Interviewer: The target is guided entry of tail-anchored proteins factor 1, and the starting binder is a nanobody, with each chain numbered sequentially.

Target sequence: LSRVFQKDADQETEMRTEIQNMKMELSTVSMMDEFARYARLERKINKMTDQLKTLGKKCKHVQQDCR

Starting nanobody: QVQLQESGGGLVQPGGSLRLSCAASGDTSNVYAMGWYRQAPGHQRELVAVKLITGTIGYTESVKGRFTISRDNARKMVYLQMNSLKPEDTAVYYCNAQSFYDEGGEEIAEDYWGQGTQVTVSS

A model of the two together, with the target as the first chain:
């Protein structure tokens, strides 16, 4: 496997783990009591999820033909 | 800059209903959440209802089942339908917009507020 492919796959795994950790944290935050903290964390999760979708598309392209 | 204008407040008997409206204008591109706060005399302003652009909705416990927040994206309007009103709901209600944007790798948060609309629930 190329270094580029392996780096992208490792990055994808790290991002999935971080997203899950942030989702766990979000579940403990009261939105009505800590709105700013809740909103910032939710926004960060969504940004990283979008980044992950971009990375996943890149990984599929390198590994297999795009459909 | 976001400008917010509330309307729909007034005097109502216990058990009555009111619908508050909030019109947003200006640059709303970074608005992440819109909602309603209220402040009664001698109390701190409290978050009542909020709707995030993700669809997440929150209500303070004392209004659950009685108040409903909704949004008309085409008209840049946010609403608070208030049913089964109680004297304890008497307050000035403020529309709020929370914006987030990124600058230089840092997240910047800004709040925008309307001038408020009085809701009075009394017999």
């Amino acid at each position: 496997l190329s270094r580029v492919f392996q780096k992208d796959a490792d990055q994808e795994t790290e991002m999935r783990t971080e997203i899950q950790n942030m989702k766990m944290e979000l579940s403990t935050v009261s939105m009505m009591d800590e709105f700013a903290r809740y909103a910032r964390l939710e926004r960060k999760i969504n940004k990283m999820t979008d980044q992950l979708k971009t990375l996943g598309k890149k990984c599929k392209h390198v590994q297999q033909d795009c459909r | 800059q976001v400008q917010l204008q509330e309307s729909g407040g007034g005097l109502v008997q216990p058990g009555g209903s009111l619908r508050l409206s909030c019109a947003a204008s200006g640059d709303t591109s970074n608005v992440y959440a819109m909602g309603w706060y209220r402040q009664a005399p001698g109390h701190q302003r409290e978050l009542v209802a909020v709707k995030l652009i993700t669809g997440t909705i929150g209500y303070t416990e004392s209004v659950k089942g009685r108040f409903t927040i909704s949004r008309d994206n085409a008209r840049k309007m946010v609403y608070l339908q208030m049913n089964s009103l109680k004297p304890e709901d008497t307050a000035v209600y403020y529309c709020n917009a929370q914006s987030f944007y990124d600058e230089g790798g840092e997240e910047i948060a800004e709040d925008y507020w309307g001038q408020g609309t009085q809701v009075t629930v009394s017999s």

Designer: Everything here, structures and effects alike, comes from computer models, and no experiment has yet checked any of it.

Interviewer: The first step makes two substitutions in CDR2, Val50Gln and Ile57Val. What happens?

Designer: The pair is predicted to diminish binding, so the starting design stays the reference. Val50 packs against the target's Met31 and Phe35, while Gln50 keeps only Phe35. Framework residue Leu47 also loses its contact with Phe35. Position 57 merely grazes Met31 either way. A likely reason is that polar glutamine suits this greasy patch less well than valine, though the two substitutions are not separated.

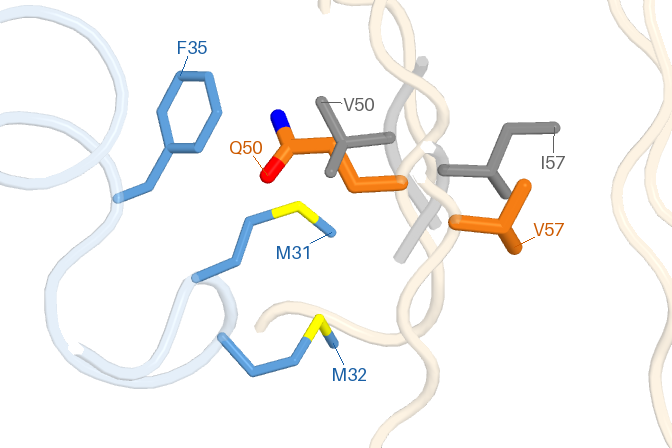
Val50Gln and Ile57Val in close-up, with old side chains gray, new ones orange, and target residues Met31, Met32 and Phe35 blue. Throughout, dashed lines are the polar contacts of just the one model drawn; the description keeps to bonds found in a majority of the models.

Interviewer: Next come Gly58His in CDR2 and Glu107Asp in CDR3. How does that step fare?

Designer: It is expected to be a much weaker binder, and the reference is kept. In the reference, Glu107 forms salt bridges with the target's Arg40 and Arg43, and Gly58 lightly touches Met31 and Met32. The model finds no reliable placement for the variant, so its contacts are unknown. Aspartate keeps the negative charge but is shorter, which may cost reach; the histidine could equally be to blame.

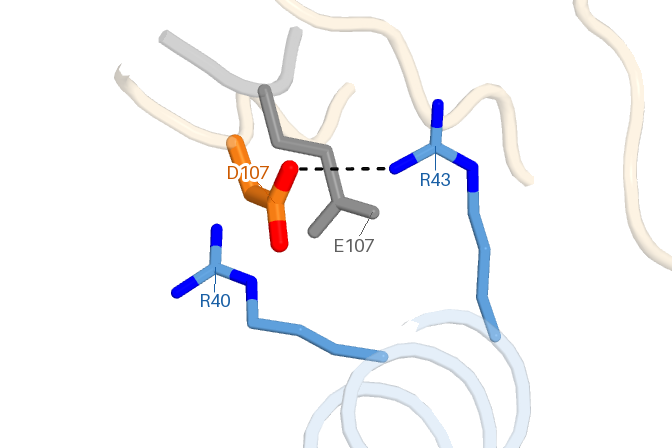
Glu107Asp in close-up, old and new side chains, with target residues Arg40 and Arg43.

Interviewer: The following step stays in CDR3, with Phe100Leu and Glu106Arg. What do the predictions say?

Designer: This pair is predicted to boost binding, and it becomes the new reference. Leu100 packs on the same target residues as Phe100 did: Ala39, Arg40 and Arg43. Residue 106 has no steady target contact before or after, and Gln98 loses its packing on Phe35. The contacts therefore don't explain the gain, and neither substitution can claim it alone.

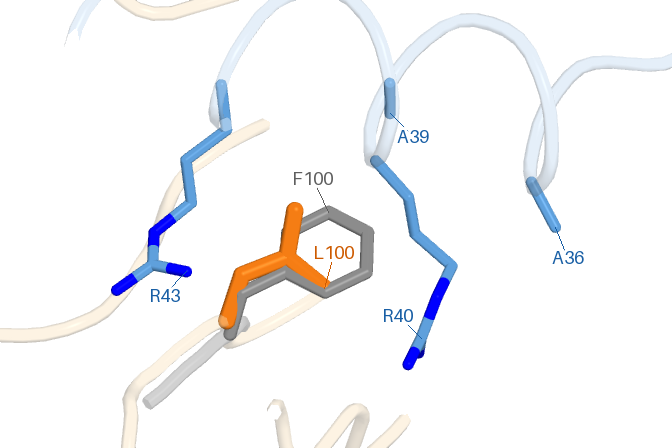
Phe100Leu in close-up, old and new side chains, with target residues Ala36, Ala39, Arg40 and Arg43.

Interviewer: Now Gly58Arg in CDR2 is paired with Leu100Tyr in CDR3. Does the reference change?

Designer: No, the pair is expected to bind far more weakly. Leu100 was packing on the target's Ala39, Arg40 and Arg43, and Gly58 was brushing Met31 and Met32. No trustworthy pose emerges for the variant. Both new side chains are much larger than the old ones, so crowding is a plausible cause, but nothing here shows which one matters more.

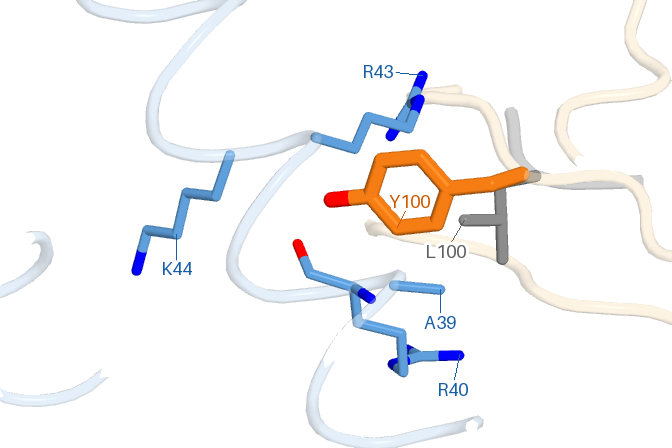
Leu100Tyr in close-up, the variant laid onto the earlier design's pose, with target residues Ala39, Arg40, Arg43 and Lys44.

Interviewer: Two tryptophans go into CDR2 next, Val50Trp and Ile57Trp. What is the result?

Designer: Binding is predicted to diminish sharply, and the reference stands. Val50 packs on the target's Phe35 in this reference, and Ile57 grazes Met31. With both tryptophans the model can't place the binder reliably. Tryptophan is hydrophobic, so greasiness is not what is missing; its bulk may be too much for this site.

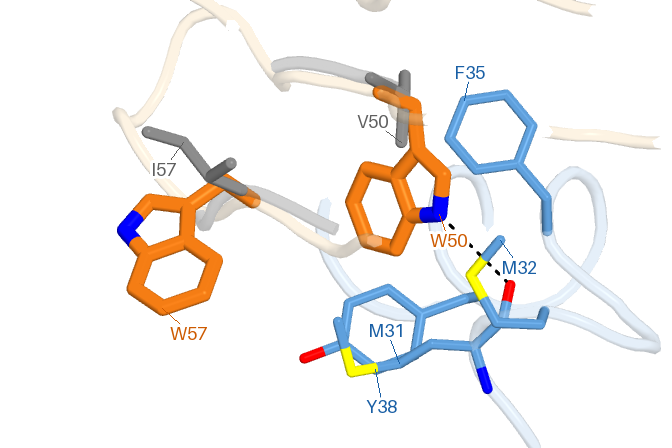
Val50Trp and Ile57Trp in close-up, old and new side chains, with target residues Met31, Met32, Phe35 and Tyr38.

Interviewer: CDR2 is changed again, this time with Leu52Gly and Gly58Ser. How does this one come out?

Designer: Much worse: it is expected to be a far weaker binder, and is not carried forward. Leu52 packs on the target's Phe35 and Tyr38, and glycine has no side chain to replace that. The loss of hydrophobic surface is a reasonable suspect, although Gly58Ser came along too and the variant's pose is unresolved.

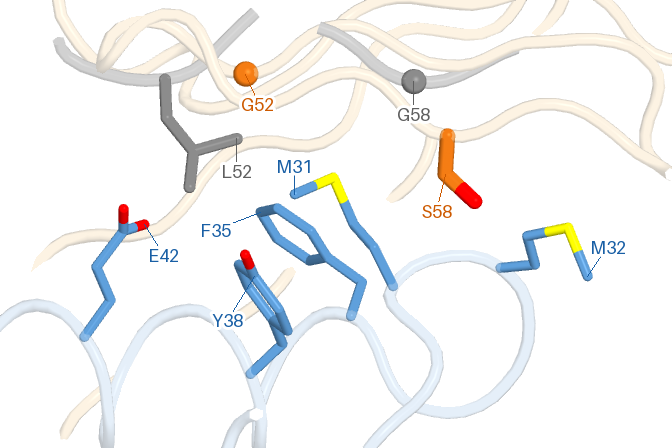
Leu52Gly and Gly58Ser in close-up, old and new side chains, with target residues Met31, Met32, Phe35, Tyr38 and Glu42.

Interviewer: Then neighbouring CDR3 residues change, as Gln98Phe and Ser99Asn. What is the outcome?

Designer: The pair is predicted to boost binding and is taken up as the new reference. Gln98 only skims the target's Phe35, Ala36 and Ala39; Phe98 packs firmly on all three. Residue 99 has no steady target contact in either form. An aromatic side chain on a hydrophobic patch probably accounts for much of the gain, though Asn99 was never tested apart from it.

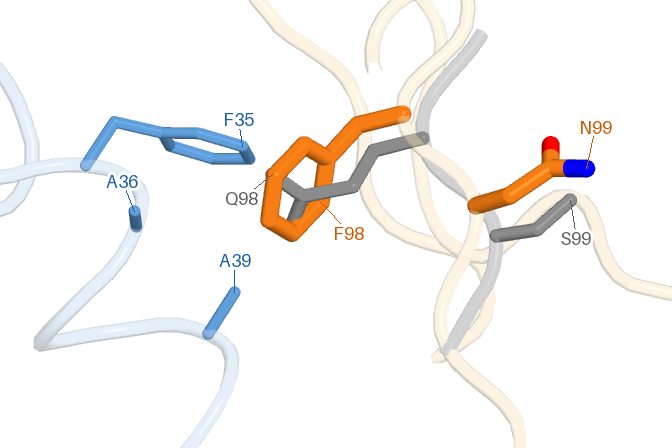
Gln98Phe and Ser99Asn in close-up, old and new side chains, with target residues Phe35, Ala36 and Ala39.

Interviewer: With that reference, the next step combines Tyr101Phe and Ala109Met, both in CDR3. Any effect?

Designer: Binding is predicted to stay about the same, so the reference is unchanged. Residue 101 lightly touches the target's Arg43 in both versions. Met109 gains packing on Arg40, while the backbone of Glu107 loses its hydrogen bond to that same residue. The gain and the loss may roughly offset each other.

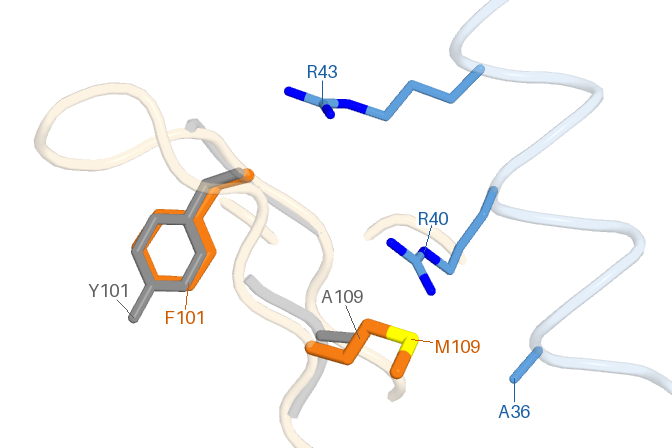
Tyr101Phe and Ala109Met in close-up, old and new side chains, with target residues Ala36, Arg40 and Arg43.

Interviewer: Back in CDR2, Leu52Phe is combined with Gly58Ala. Where does that lead?

Designer: To an expected weaker binder, so the reference remains. This happens despite added contacts: Phe52 keeps the target's Met31, Phe35 and Tyr38 and adds Ala39 and Glu42, while Ala58 now packs on Met31. What disappears is the packing of CDR1 residue Ala33 on Phe35. The extra bulk may disturb a fit that already works, but the contacts alone do not settle it.

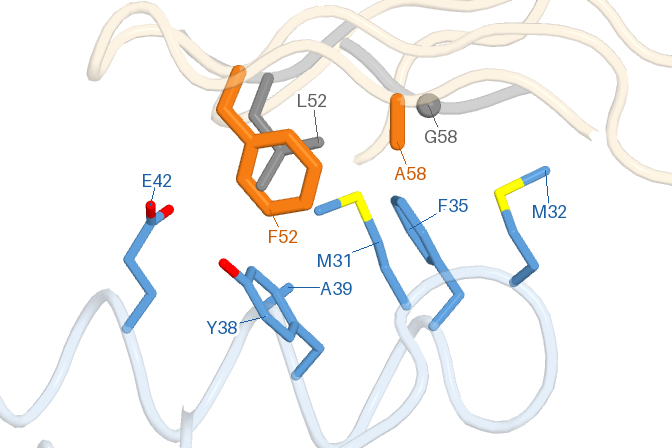
Leu52Phe and Gly58Ala in close-up, old and new side chains, with target residues Met31, Met32, Phe35, Tyr38, Ala39 and Glu42.

Interviewer: The next step is Phe98Lys with Tyr101Phe, in CDR3. How does it compare with the reference?

Designer: It is predicted to diminish binding severely and is dropped. Lys98 still packs on the target's Phe35 but gives up Ala36 and Ala39. Leu47 loses Phe35 as well, and the Glu107 backbone loses its hydrogen bond to Arg40. Tyr101Phe was also in a step with almost no predicted effect, so suspicion falls on the charged lysine, which suits a hydrophobic patch poorly.

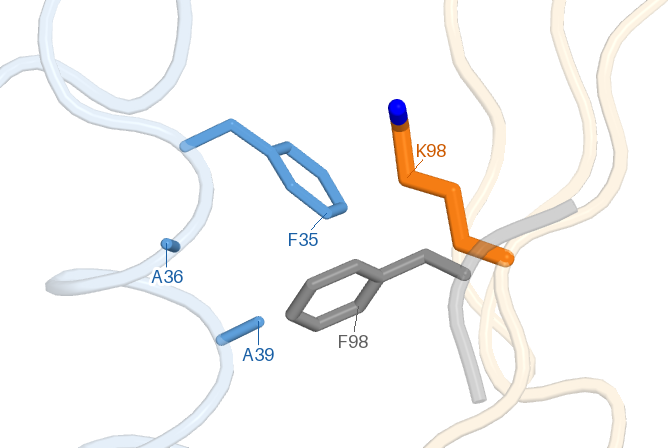
Phe98Lys in close-up, old and new side chains, with target residues Phe35, Ala36 and Ala39.

Interviewer: Tyr101Phe appears once more, now with Ile57Ser in CDR2. What changes?

Designer: Very little: predicted binding is about level with the reference, which is retained. Residue 57 only grazes the target's Met31 and residue 101 only grazes Arg43, before and after. Thr56 loses its hydrogen bond to Glu42, apparently at little cost. Light contacts like these seem to leave room for change.

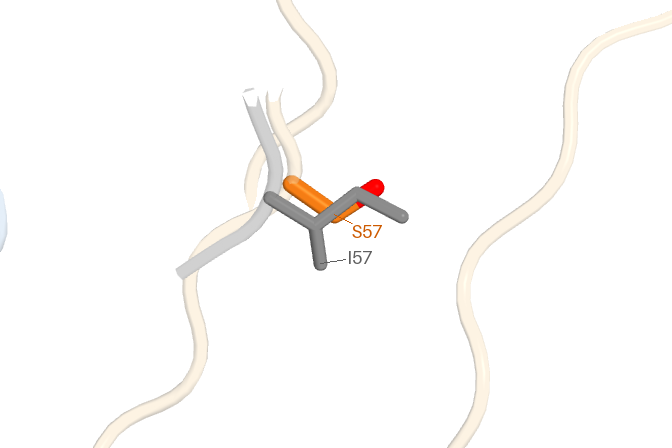
Ile57Ser in close-up, old and new side chains, with no target residue near enough to be drawn.

Interviewer: Two CDR3 contact residues change together next, Phe98Ala and Glu107Trp. What is predicted?

Designer: A much weaker binder is expected, and the reference holds. Phe98 packs on the target's Phe35, Ala36 and Ala39, while Glu107 has salt bridges with Arg40 and Arg43. Alanine shrinks the hydrophobic surface and tryptophan removes the negative charge. Either loss could hurt, but they can't be told apart, and the variant has no dependable pose.

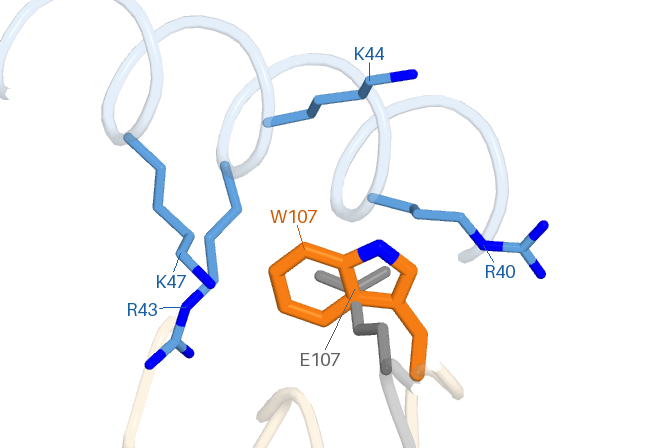
Glu107Trp in close-up, old and new side chains, with target residues Arg40, Arg43, Lys44 and Lys47.

Interviewer: Now Tyr32Arg in CDR1 joins Asp102Tyr in CDR3. Does the design improve?

Designer: No, predicted binding falls steeply and the reference stays. Tyr32 packs on the target's Ala39 and Arg43 and hydrogen-bonds to Glu42 and to the backbone of Arg43. Arg32 instead puts a positive charge near positive Arg43. Tyr102 packs on Arg43 but loses Asp102's salt bridges with Arg43 and Lys47. Both changes make the charge pairing worse, a likely shared cause.

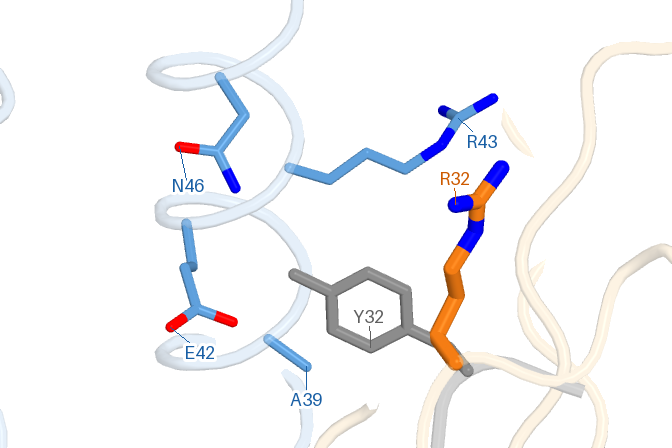
Tyr32Arg in close-up, old and new side chains, with target residues Ala39, Glu42, Arg43 and Asn46.

Interviewer: The next pair is Asn30Asp in CDR1 and Asn99Val in CDR3. What do they do?

Designer: They are predicted to leave binding essentially unchanged, and the reference is kept. None of the four side chains, old or new, makes a steady contact with the target, which fits the flat result.

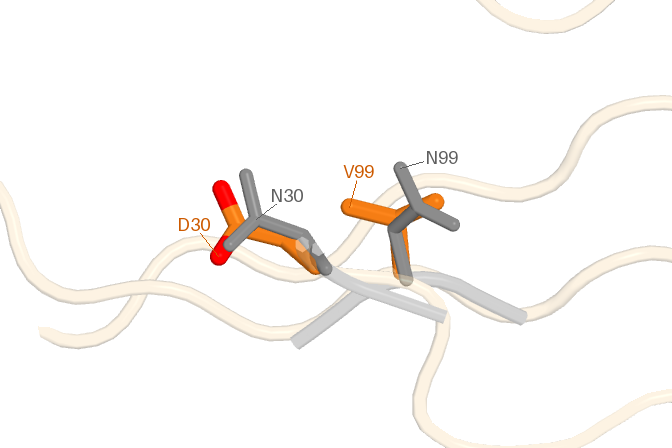
Asn30Asp and Asn99Val in close-up, old and new side chains, with no target residue near enough to be drawn.

Interviewer: Thr54Asp in CDR2 is then combined with Glu107Lys in CDR3. How does that fare?

Designer: Binding is predicted to diminish by a wide margin, so the step is rejected. Thr54 hydrogen-bonds to the target's Glu42, whereas Asp54 sets one negative charge near another. Lys107 gives up the salt bridges with Arg40 and Arg43 and just grazes Arg40. Like charges now meet at both places, the probable trouble, though the share of each is unknown. Tyr32 also shifts from Arg43 towards Phe35.

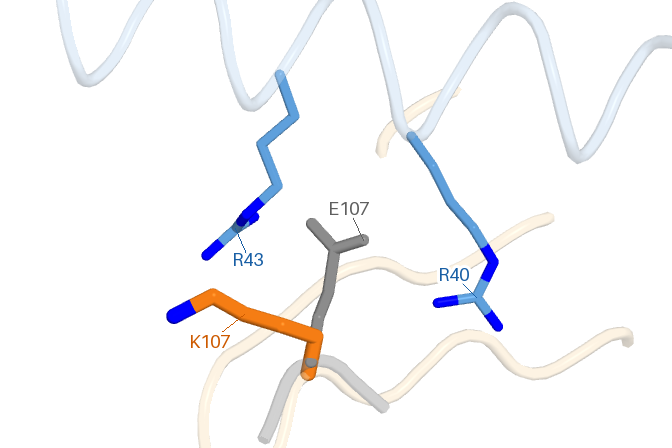
Glu107Lys in close-up, old and new side chains, with target residues Arg40 and Arg43.

Interviewer: CDR2 then receives Val50Tyr and Gly58Val. Which way does that go?

Designer: Downward: it is expected to be a weaker binder than the reference, which remains in place. Tyr50 keeps the target's Phe35 but loses Met31, while Val58 gains Met31. Elsewhere, Leu47 loses Phe35, Thr56 loses its hydrogen bond to Glu42, and Tyr32 loses the one to Arg43's backbone. The larger side chains may unsettle their surroundings, and the pair can't be divided.

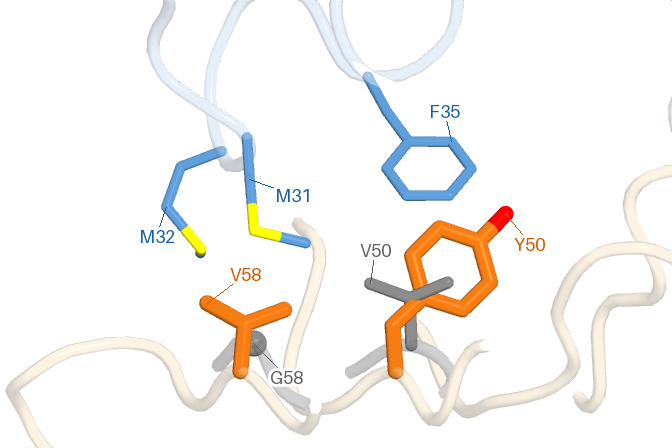
Val50Tyr and Gly58Val in close-up, old and new side chains, with target residues Met31, Met32 and Phe35.

Interviewer: And Tyr59Pro in CDR2 with Phe98Leu in CDR3?

Designer: That pair is expected to be a far weaker binder, and the reference is not replaced. Leu98 holds on to the target's Phe35 but loses Ala36 and Ala39. Tyr59 had only a light touch on Met32, which Pro59 lacks. Ile57 gains packing on Met31, Phe35 and Tyr38, but Leu52 loses Met31 and Tyr38. Leucine is hydrophobic yet smaller than phenylalanine and not aromatic, which may matter here, with proline's part unresolved.

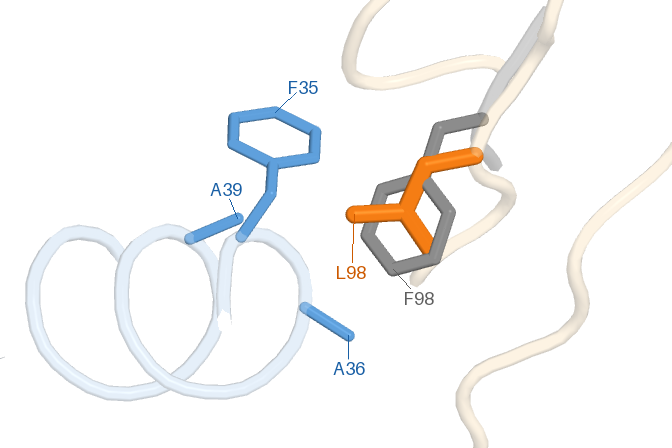
Phe98Leu in close-up, old and new side chains, with target residues Phe35, Ala36 and Ala39.

Interviewer: So which design finishes as the overall best?

Designer: The one carrying Gln98Phe, Ser99Asn, Phe100Leu and Glu106Arg. It is predicted to bind far more strongly than the starting design, and its modelled interface is held with moderate confidence.

Final design: QVQLQESGGGLVQPGGSLRLSCAASGDTSNVYAMGWYRQAPGHQRELVAVKLITGTIGYTESVKGRFTISRDNARKMVYLQMNSLKPEDTAVYYCNAFNLYDEGGREIAEDYWGQGTQVTVSS

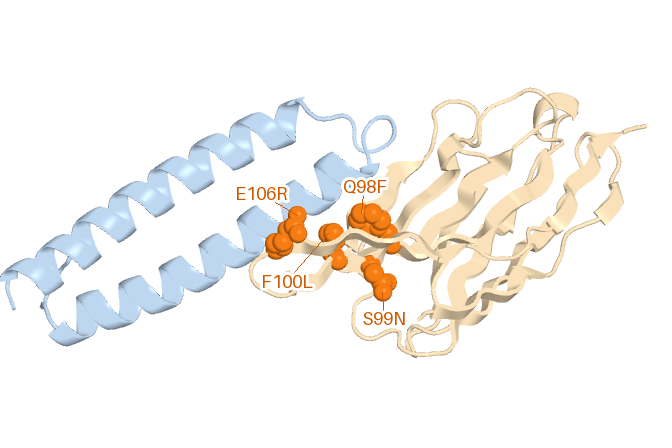
The whole final complex, with the target pale blue, the binder pale orange, and side chains that differ from the start shown as orange spheres.

Interviewer: What does this target want from a binder?

Designer: The predictions favor a hydrophobic centre flanked by well-matched charges. Around the target's Met31, Phe35 and Tyr38, they favor keeping Val50 and Leu52: polar or larger replacements at 50, and glycine or phenylalanine at 52, all appear in weaker designs. Position 98 favors phenylalanine against Phe35, Ala36 and Ala39; lysine, alanine and leucine all come with large predicted losses. Leu100 is favored beside it, though its gain arrived together with Glu106Arg.

For the target's positive residues, Arg40, Arg43 and Lys47, acids at 102 and 107 look right. At 107 even aspartate sits in a much weaker pair, so glutamate is the safer choice. Tyr32 and Thr54 suit Glu42 as uncharged hydrogen-bonding partners. The things to avoid are positive charge near Arg40 and Arg43, negative charge near Glu42, and charge at position 98.

Gly58 is best left alone, since every step that changes it is predicted to be weaker, though always with a second substitution. Positions 30, 99 and 101 look more tolerant. Most of these lessons come from paired substitutions, so single changes would be the clearest next test.